Q: The target is human ubiquitin thioesterase OTUB2, with this sequence: MSETSFNLISEKCDILSILRDHPENRIYRRKIEELSKRFTAIRKTKGDGNCFYRALGYSYLESLLGKSREIFKFKERVLQTPNDLLAAGFEEHKFRNFFNAFYSVVELVEKDGSVSSLLKVFNDQSASDHIVQFLRLLTSAFIRNRADFFRHFIDEEMDIKDFCTHEVEPMATECDHIQITALSQALSIALQVEYVDEMDTALNHHVFPEAATPSVYLLYKTSHYNILYAADKH

The starting design is a 70-residue minibinder: MSSELQRLIDKADRYFAENAPLAALRELLREVKDLPVGPGDQAAKDAAIEYLQMMADMQSGIEPKRANGQ

Structure prediction before any mutation:
Amino acid sequence: MSETSFNLISEKCDILSILRDHPENRIYRRKIEELSKRFTAIRKTKGDGNCFYRALGYSYLESLLGKSREIFKFKERVLQTPNDLLAAGFEEHKFRNFFNAFYSVVELVEKDGSVSSLLKVFNDQSASDHIVQFLRLLTSAFIRNRADFFRHFIDEEMDIKDFCTHEVEPMATECDHIQITALSQALSIALQVEYVDEMDTALNHHVFPEAATPSVYLLYKTSHYNILYAADKH
Amino acid sequence: MSSELQRLIDKADRYFAENAPLAALRELLREVKDLPVGPGDQAAKDAAIEYLQMMADMQSGIEPKRANGQ
């Protein structure tokens, strides 16, 4: 992509810059101003139906920069993911390139340690989409391997295989709380989602998994996920 | 496996079957997290924590349905 730097995941911007997205909207203004008390910055993601996966992948890897012990533990988990994919019925030759793309960016985090290099990978269309596809396959494998659990909470008549085939694995399919729950657990990533809608209600959020300390903060607004950065603690 | 960890795991299975409310899931999650276990039980404790966390996430006010599949 020749806009090379920031087409898929933007530069970090001040949180109040998103007031421009909702000019003269009293409810969005109030909620965004409340949000600014806890968050200082945001990165926007491209609205291509992949934004949750791309946002989570980038934001979590960014949170690992400079943390050698945590990077080592994460690499160990990632190296086991082919076993999860095989158990779910995926074939190694079909997922190999997606796994390699993800593992390569994890190694980049370990060896280079810079935001600039990480952001460049996530803005390279091919590399970024391979990473997204890997995350989708891992999400699908987690759900397929625990089909009885997810059917219990969704619908006992649900065809889990059809759901995964049509709503998880294809690029540009959007996610719901099932995919968020599954991917969070699959990689042991704790994330907080801040919900902002047009209802005249209090700001709310949810942490996946329950009672965890988040490594990633996302804003869900207008059916879209962007990346938030928490204010410094005093 | 220690009898106390087994008791909490059995309770988690019951809570799954009964669709226990979020408050009960949170309390049981805390009980499992706080239970000291030996090294031979750590894997079972970690699995129980994951199980209860997943139940709580699914119960916490987001219901997957056709519209939310985007």

How does it sit on the target?

A: Its third helix supplies most of the interface. There, Tyr51, Met54, Met55 and Met58 cover a hydrophobic patch around target Phe149, Phe150 and Phe153, while binder Gln53 and Asp57 hydrogen-bond to the backbone of target Glu210, in a loop. Phe16 from the binder's first helix joins the patch, and Arg26 from its second forms a salt bridge with Glu210. All structures and binding effects described here are computed, not measured.

Q: What does Lys33→Met + Met58→Leu do to the binder?

A: Lys33, in helix 2, only grazes target Glu210 and Ala211, while Met58 rests on target Phe149, Phe153, Ile178 and Thr181. The pair is predicted to boost binding, so this mutant becomes the parent, the design on which further edits are made. Met33 settles against Ala211, and Leu58 keeps methionine's partners and adds target Phe150. Better hydrophobic packing is a plausible reason, though neither edit can be credited alone.

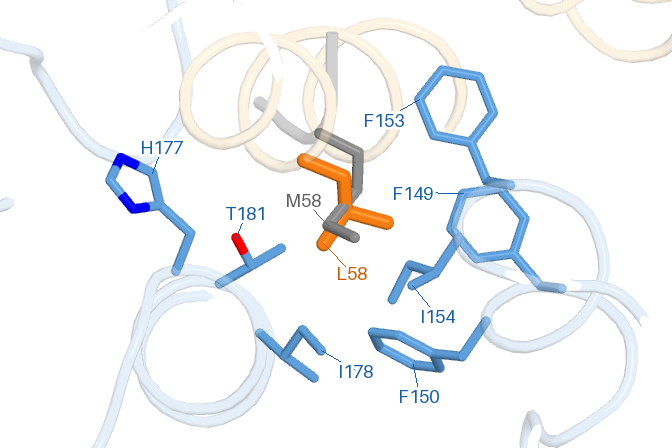
Met58→Leu near target Phe149, Phe150, Phe153, Ile178 and Thr181, with the old side chain gray, the new one orange and target residues blue. Here and below, any dashes link polar atoms that lie close in one sampled model; the text counts only contacts that most of the models share.

Q: What about Met55→Ile?

A: Met55, in helix 3, lies against target Phe149 and Phe153. Predicted binding is probably weaker, and the parent stays. Ile55 reaches only Phe149, so the shorter, branched side chain may fit the two rings less well.

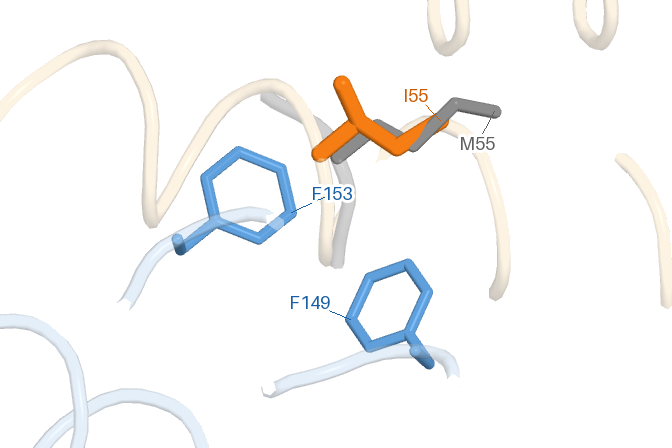
Met55→Ile beside target Phe149 and Phe153.

Q: And Met55→Leu?

A: This replaces the same methionine on target Phe149 and Phe153. The mutant is predicted to bind worse, again with some doubt, and is set aside. Leu55 touches both rings, although binder Met54 loses target Phe150. Reaching both rings seems insufficient, and methionine's flexible, unbranched shape may matter.

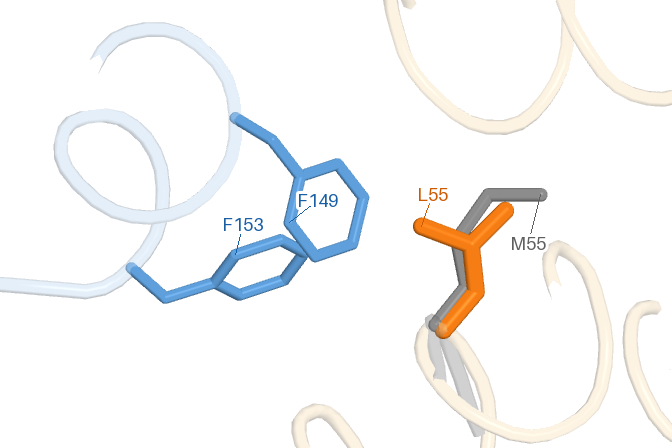
Met55→Leu beside target Phe149 and Phe153.

Q: How does Met33→Trp fare?

A: Met33 sits against target Ala211. Predicted binding is about the same, so methionine stays. Trp33 has no lasting contact with the target, which suggests that the Ala211 contact contributes little.

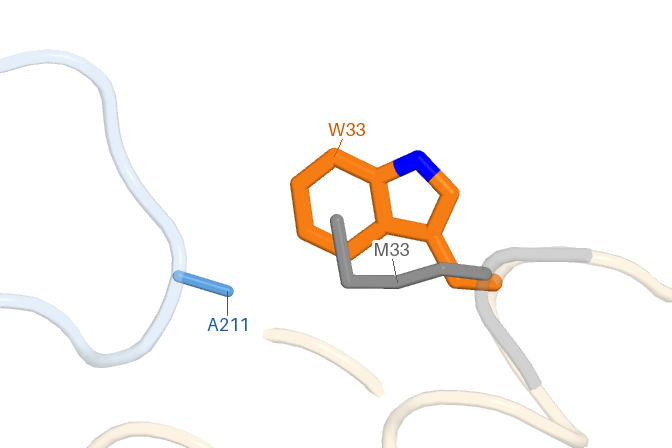
Met33→Trp near target Ala211.

Q: What happens with Asp13→Glu + Glu50→Ile?

A: Asp13, in helix 1, makes no stable target contact, and Glu50, in helix 3, just brushes target Gln185. Together the edits are predicted to diminish binding greatly, and both are dropped. Glu13 remains off the interface and Ile50 still only brushes Gln185. These contacts do not explain the loss, and the effects of the two edits cannot be separated.

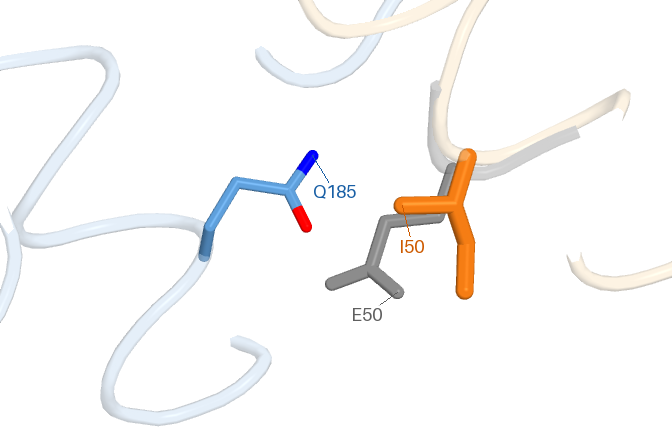
Glu50→Ile near target Gln185.

Q: What does Met55→Val do?

A: The parent's Met55 spans target Phe149 and Phe153. With valine, predicted binding is weaker, so methionine is retained. Val55 still meets both rings. Binder Met54 loses target Phe150, but that also happens at no apparent cost with Met33→Trp. Isoleucine, leucine and valine all branch and have less reach than methionine, so shape is a reasonable guess at what they lack.

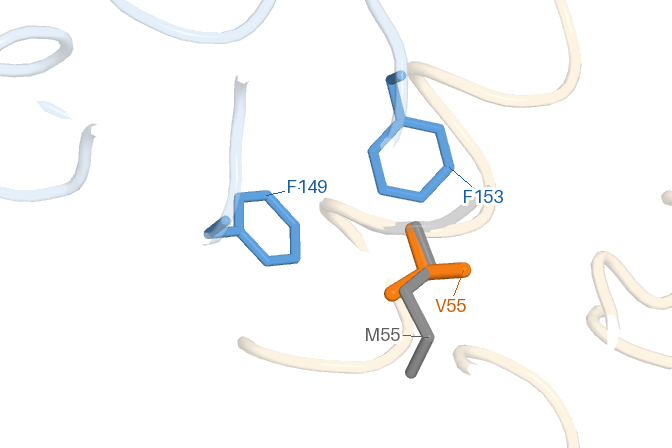
Met55→Val beside target Phe149 and Phe153.

Q: And Asp10→Glu + Phe16→Tyr?

A: Both are in helix 1. Asp10 has no regular partner on the target, whereas Phe16 leans on target Phe149, His152 and Phe153 and has a backbone hydrogen bond to His152. Predicted binding hardly changes, and the parent stands. Glu10 stays out of contact. The binder shifts, and Tyr16 loses Phe153 but keeps the rest, while binder Ile62 picks up target Tyr195 and His206. The gains and losses may offset each other.

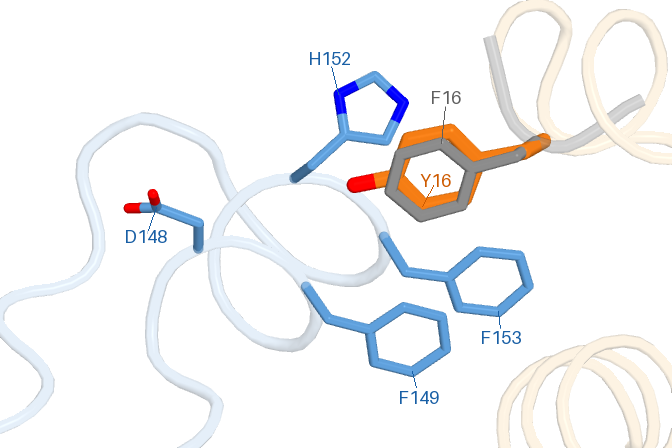
Phe16→Tyr near target Asp148, Phe149, His152 and Phe153.

Q: What about Arg26→Tyr + Met54→Phe?

A: Arg26 makes the salt bridge to target Glu210, and Met54 nestles among target Phe142, Phe149, Phe150 and Gln185. This mutant is predicted to bind far worse and is not kept. It cannot be placed reliably on the target, so its contacts are unknown. Tyrosine gives up the positive charge, and a rigid phenylalanine may not fit where methionine bends. Either or both could be responsible.

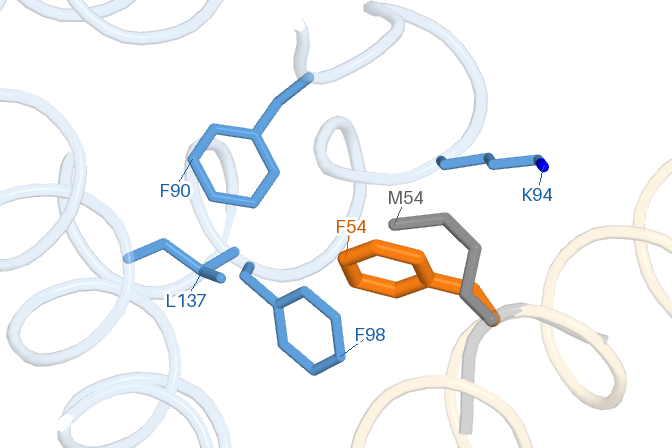
Met54→Phe, with the old binder laid onto the new pose, near target Phe90, Lys94, Phe98 and Leu137.

Q: How does Leu58→Ala + Asn68→His compare with the parent?

A: Leu58 fills the space among target Phe149, Phe150, Phe153, Ile178 and Thr181. Asn68, near the end of helix 3, scarcely reaches target Asn204. Predicted binding is much weaker, so the parent is unchanged. In a shifted pose, Ala58 touches only target Phe153 and Ile154, and binder Tyr51 comes off Phe149, while His68 hydrogen-bonds to target Glu174 and Ser223. Removing bulk from the middle of the hydrophobic patch is the likelier cause, although that edit is not isolated.

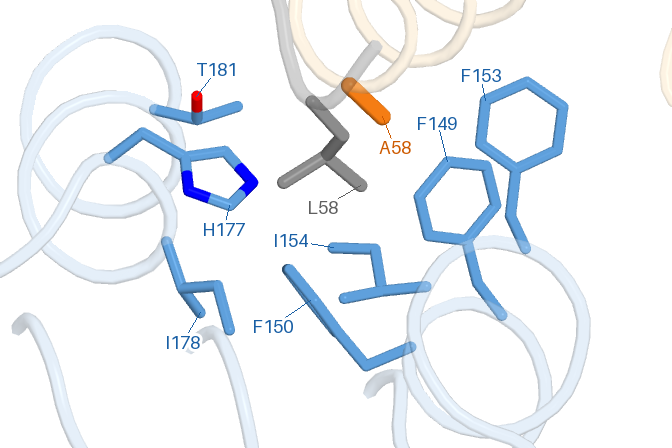
Leu58→Ala among target Phe149, Phe150, Phe153, Ile154, Ile178 and Thr181.

Q: What does Ala56→Ser do?

A: Ala56, in helix 3, touches target Glu210. The edit is predicted to boost binding slightly, and this mutant becomes the parent. Ser56 touches the same residue, with no new hydrogen bond evident. A small polar group may simply be a better neighbor for the charged glutamate.

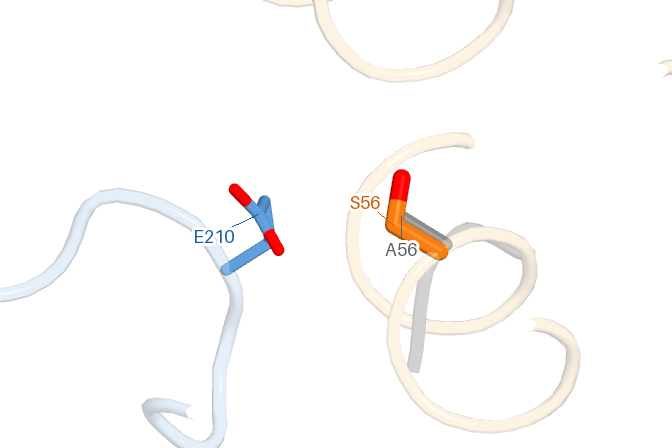
Ala56→Ser beside target Glu210.

Q: And Phe16→Tyr + Ser60→Ala?

A: Phe16 contacts target Phe149, His152 and Phe153, and Ser60, in helix 3, rests against target His206. The mutant is predicted to bind about as well as the parent, and neither edit is carried forward. Tyr16 keeps those partners and the backbone hydrogen bond, and Ala60 still meets His206. Adding one hydroxyl and removing the other apparently leaves the packing intact.

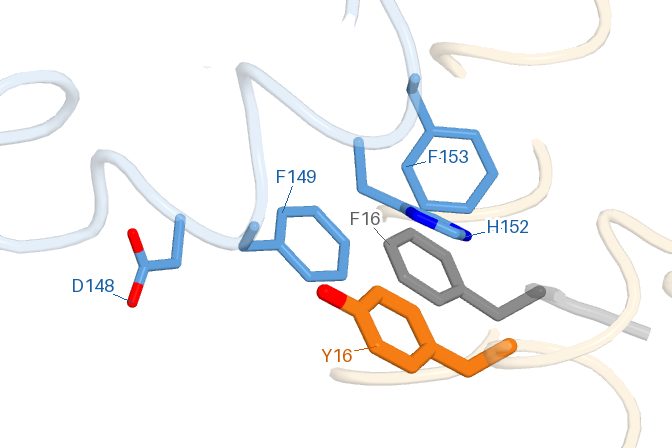
Phe16→Tyr near target Asp148, Phe149, His152 and Phe153.

Q: What happens with Asp57→Met + Ile62→Tyr?

A: Asp57 lies against target Thr181, Phe208 and Pro209 and hydrogen-bonds to target His206 and the Glu210 backbone, despite the like charge of Glu210. Ile62, further along helix 3, skims target Phe153. The pair is predicted to diminish binding sharply and is discarded. Met57 keeps the packing and adds target Gln185, but loses both hydrogen bonds. Tyr62 meets target Phe153 and Ile154 and bonds to the latter's backbone, while binder Leu58 loses target Ile178. The aspartate's hydrogen bonds may be worth more than the added contacts, though tyrosine could also be disturbing the patch.

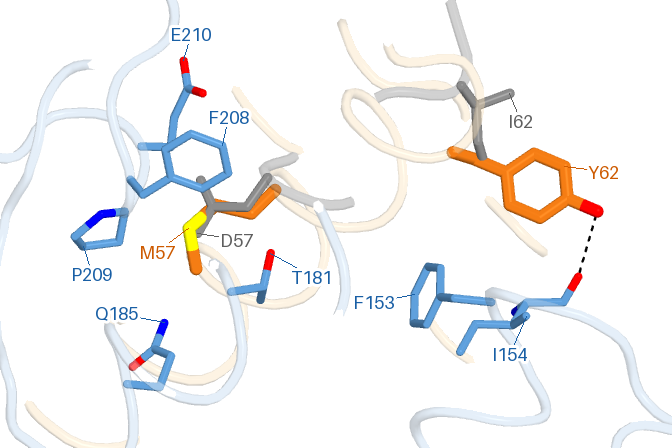
Asp57→Met + Ile62→Tyr with target Phe153, Ile154, Thr181, Gln185, Phe208, Pro209 and Glu210.

Q: What about Ile9→Val + Asn19→Gly?

A: Ile9, in helix 1, has no persistent target contact, and Asn19, in the following loop, hydrogen-bonds to target His152. Predicted binding is essentially unchanged, and the parent stays. Neither new residue holds on to the target, so that hydrogen bond looks dispensable, perhaps because water can replace it.

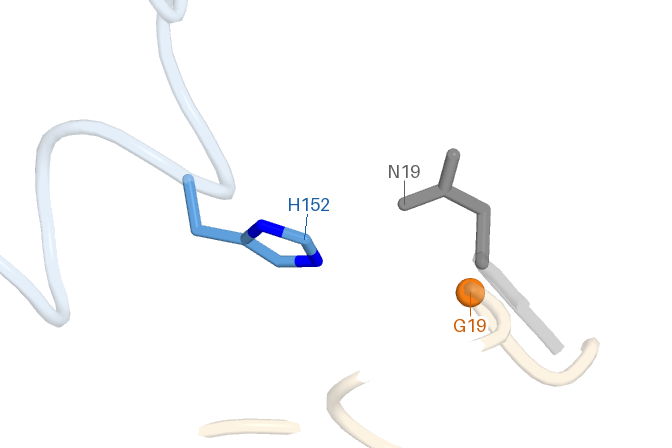
Asn19→Gly near target His152.

Q: How does Phe16→His fare?

A: The phenyl ring sits against target Phe149, His152 and Phe153. Histidine leaves predicted binding about level and is not adopted. His16 touches the same residues, exchanging the hydrogen bond to His152 for one to the Phe149 backbone, and binder Leu25 now reaches Phe153. A more polar ring seems able to do the same job.

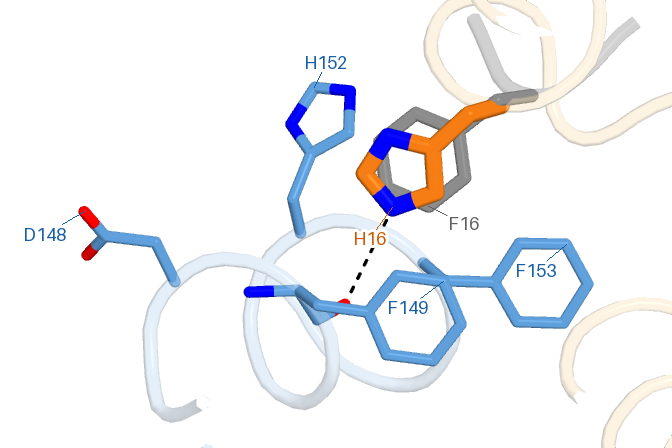
Phe16→His near target Asp148, Phe149, His152 and Phe153.

Q: And Phe16→Leu + Ser56→Thr?

A: Phe16 again starts on target Phe149, His152 and Phe153, with Ser56 on target Glu210. There is no appreciable change in predicted binding, so the parent remains. Both new residues keep those neighbors. Leu16 lacks the backbone hydrogen bond, while binder Leu25 gains Phe153 and binder Ser60 bonds to target His206. Position 16 appears not to require an aromatic ring.

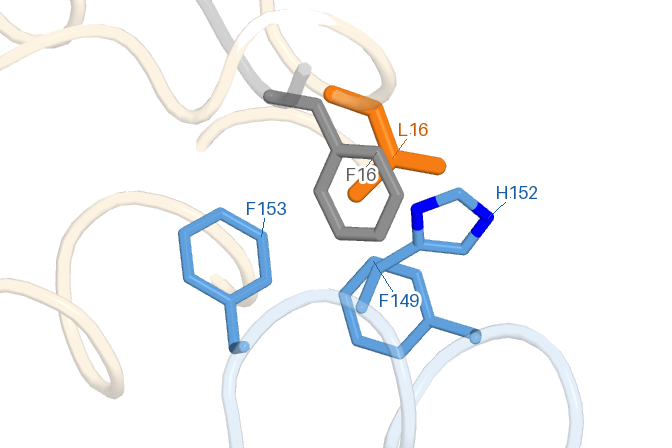
Phe16→Leu near target Phe149, His152 and Phe153.

Q: What does Pro64→Tyr + Asn68→His do?

A: Both lie toward the end of helix 3, and neither has a steady hold on the target in the parent. Predicted binding is far stronger, and this mutant becomes the parent. Tyr64 tucks against target His177, Tyr195 and Tyr220, while His68 contacts target Asp197 and Met199 and hydrogen-bonds to Asp197. The gain plausibly comes from extending the interface, with one ring joining an aromatic cluster and the other pairing with an acid. Neither edit is isolated, since the other mutant with His68 also carries Leu58→Ala and sits differently.

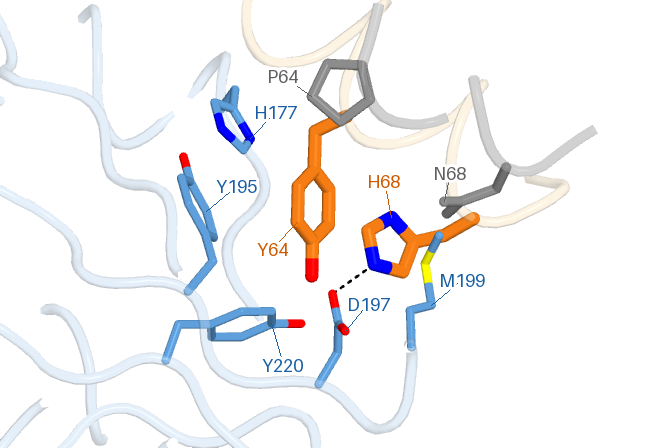
Pro64→Tyr + Asn68→His with target His177, Tyr195, Asp197, Met199 and Tyr220.

Q: Which design comes out best overall?

A: The one carrying Lys33→Met + Ala56→Ser + Met58→Leu + Pro64→Tyr + Asn68→His. It is predicted to bind far better than the starting design, and its interface is modelled with confidence.

Its sequence is: MSSELQRLIDKADRYFAENAPLAALRELLREVMDLPVGPGDQAAKDAAIEYLQMMSDLQSGIEYKRAHGQ

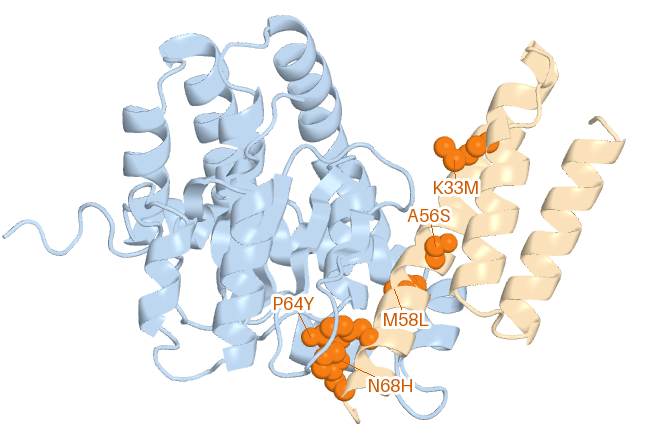
The whole final complex, with the target pale blue, the binder pale orange and side chains that differ from the start as orange spheres.

Q: What does this target want from a binder?

A: The predictions favor a helix that engages three neighboring surfaces. On the hydrophobic patch around target Phe149 and Phe153, they favor nonpolar side chains: leucine at binder position 58, with flexible methionines at 54 and 55. Around target His206 and Glu210, they favor polar partners, with binder Asp57 and Gln53 making hydrogen bonds, Arg26 supplying a positive charge and serine slightly preferred to alanine at 56. Toward target Tyr195, Tyr220 and Asp197, they favor the combination of an aromatic Tyr64 and a hydrogen-bonding His68 on the binder. Binder positions 16, 19, 33 and 60 accept the alternatives tried with little predicted effect.

The predictions argue against branched side chains at binder position 55. They also caution against shrinking Leu58, replacing Asp57 or Glu50 with hydrophobic residues, and putting aromatic rings at 26 and 54, although each of those warnings rests on paired edits.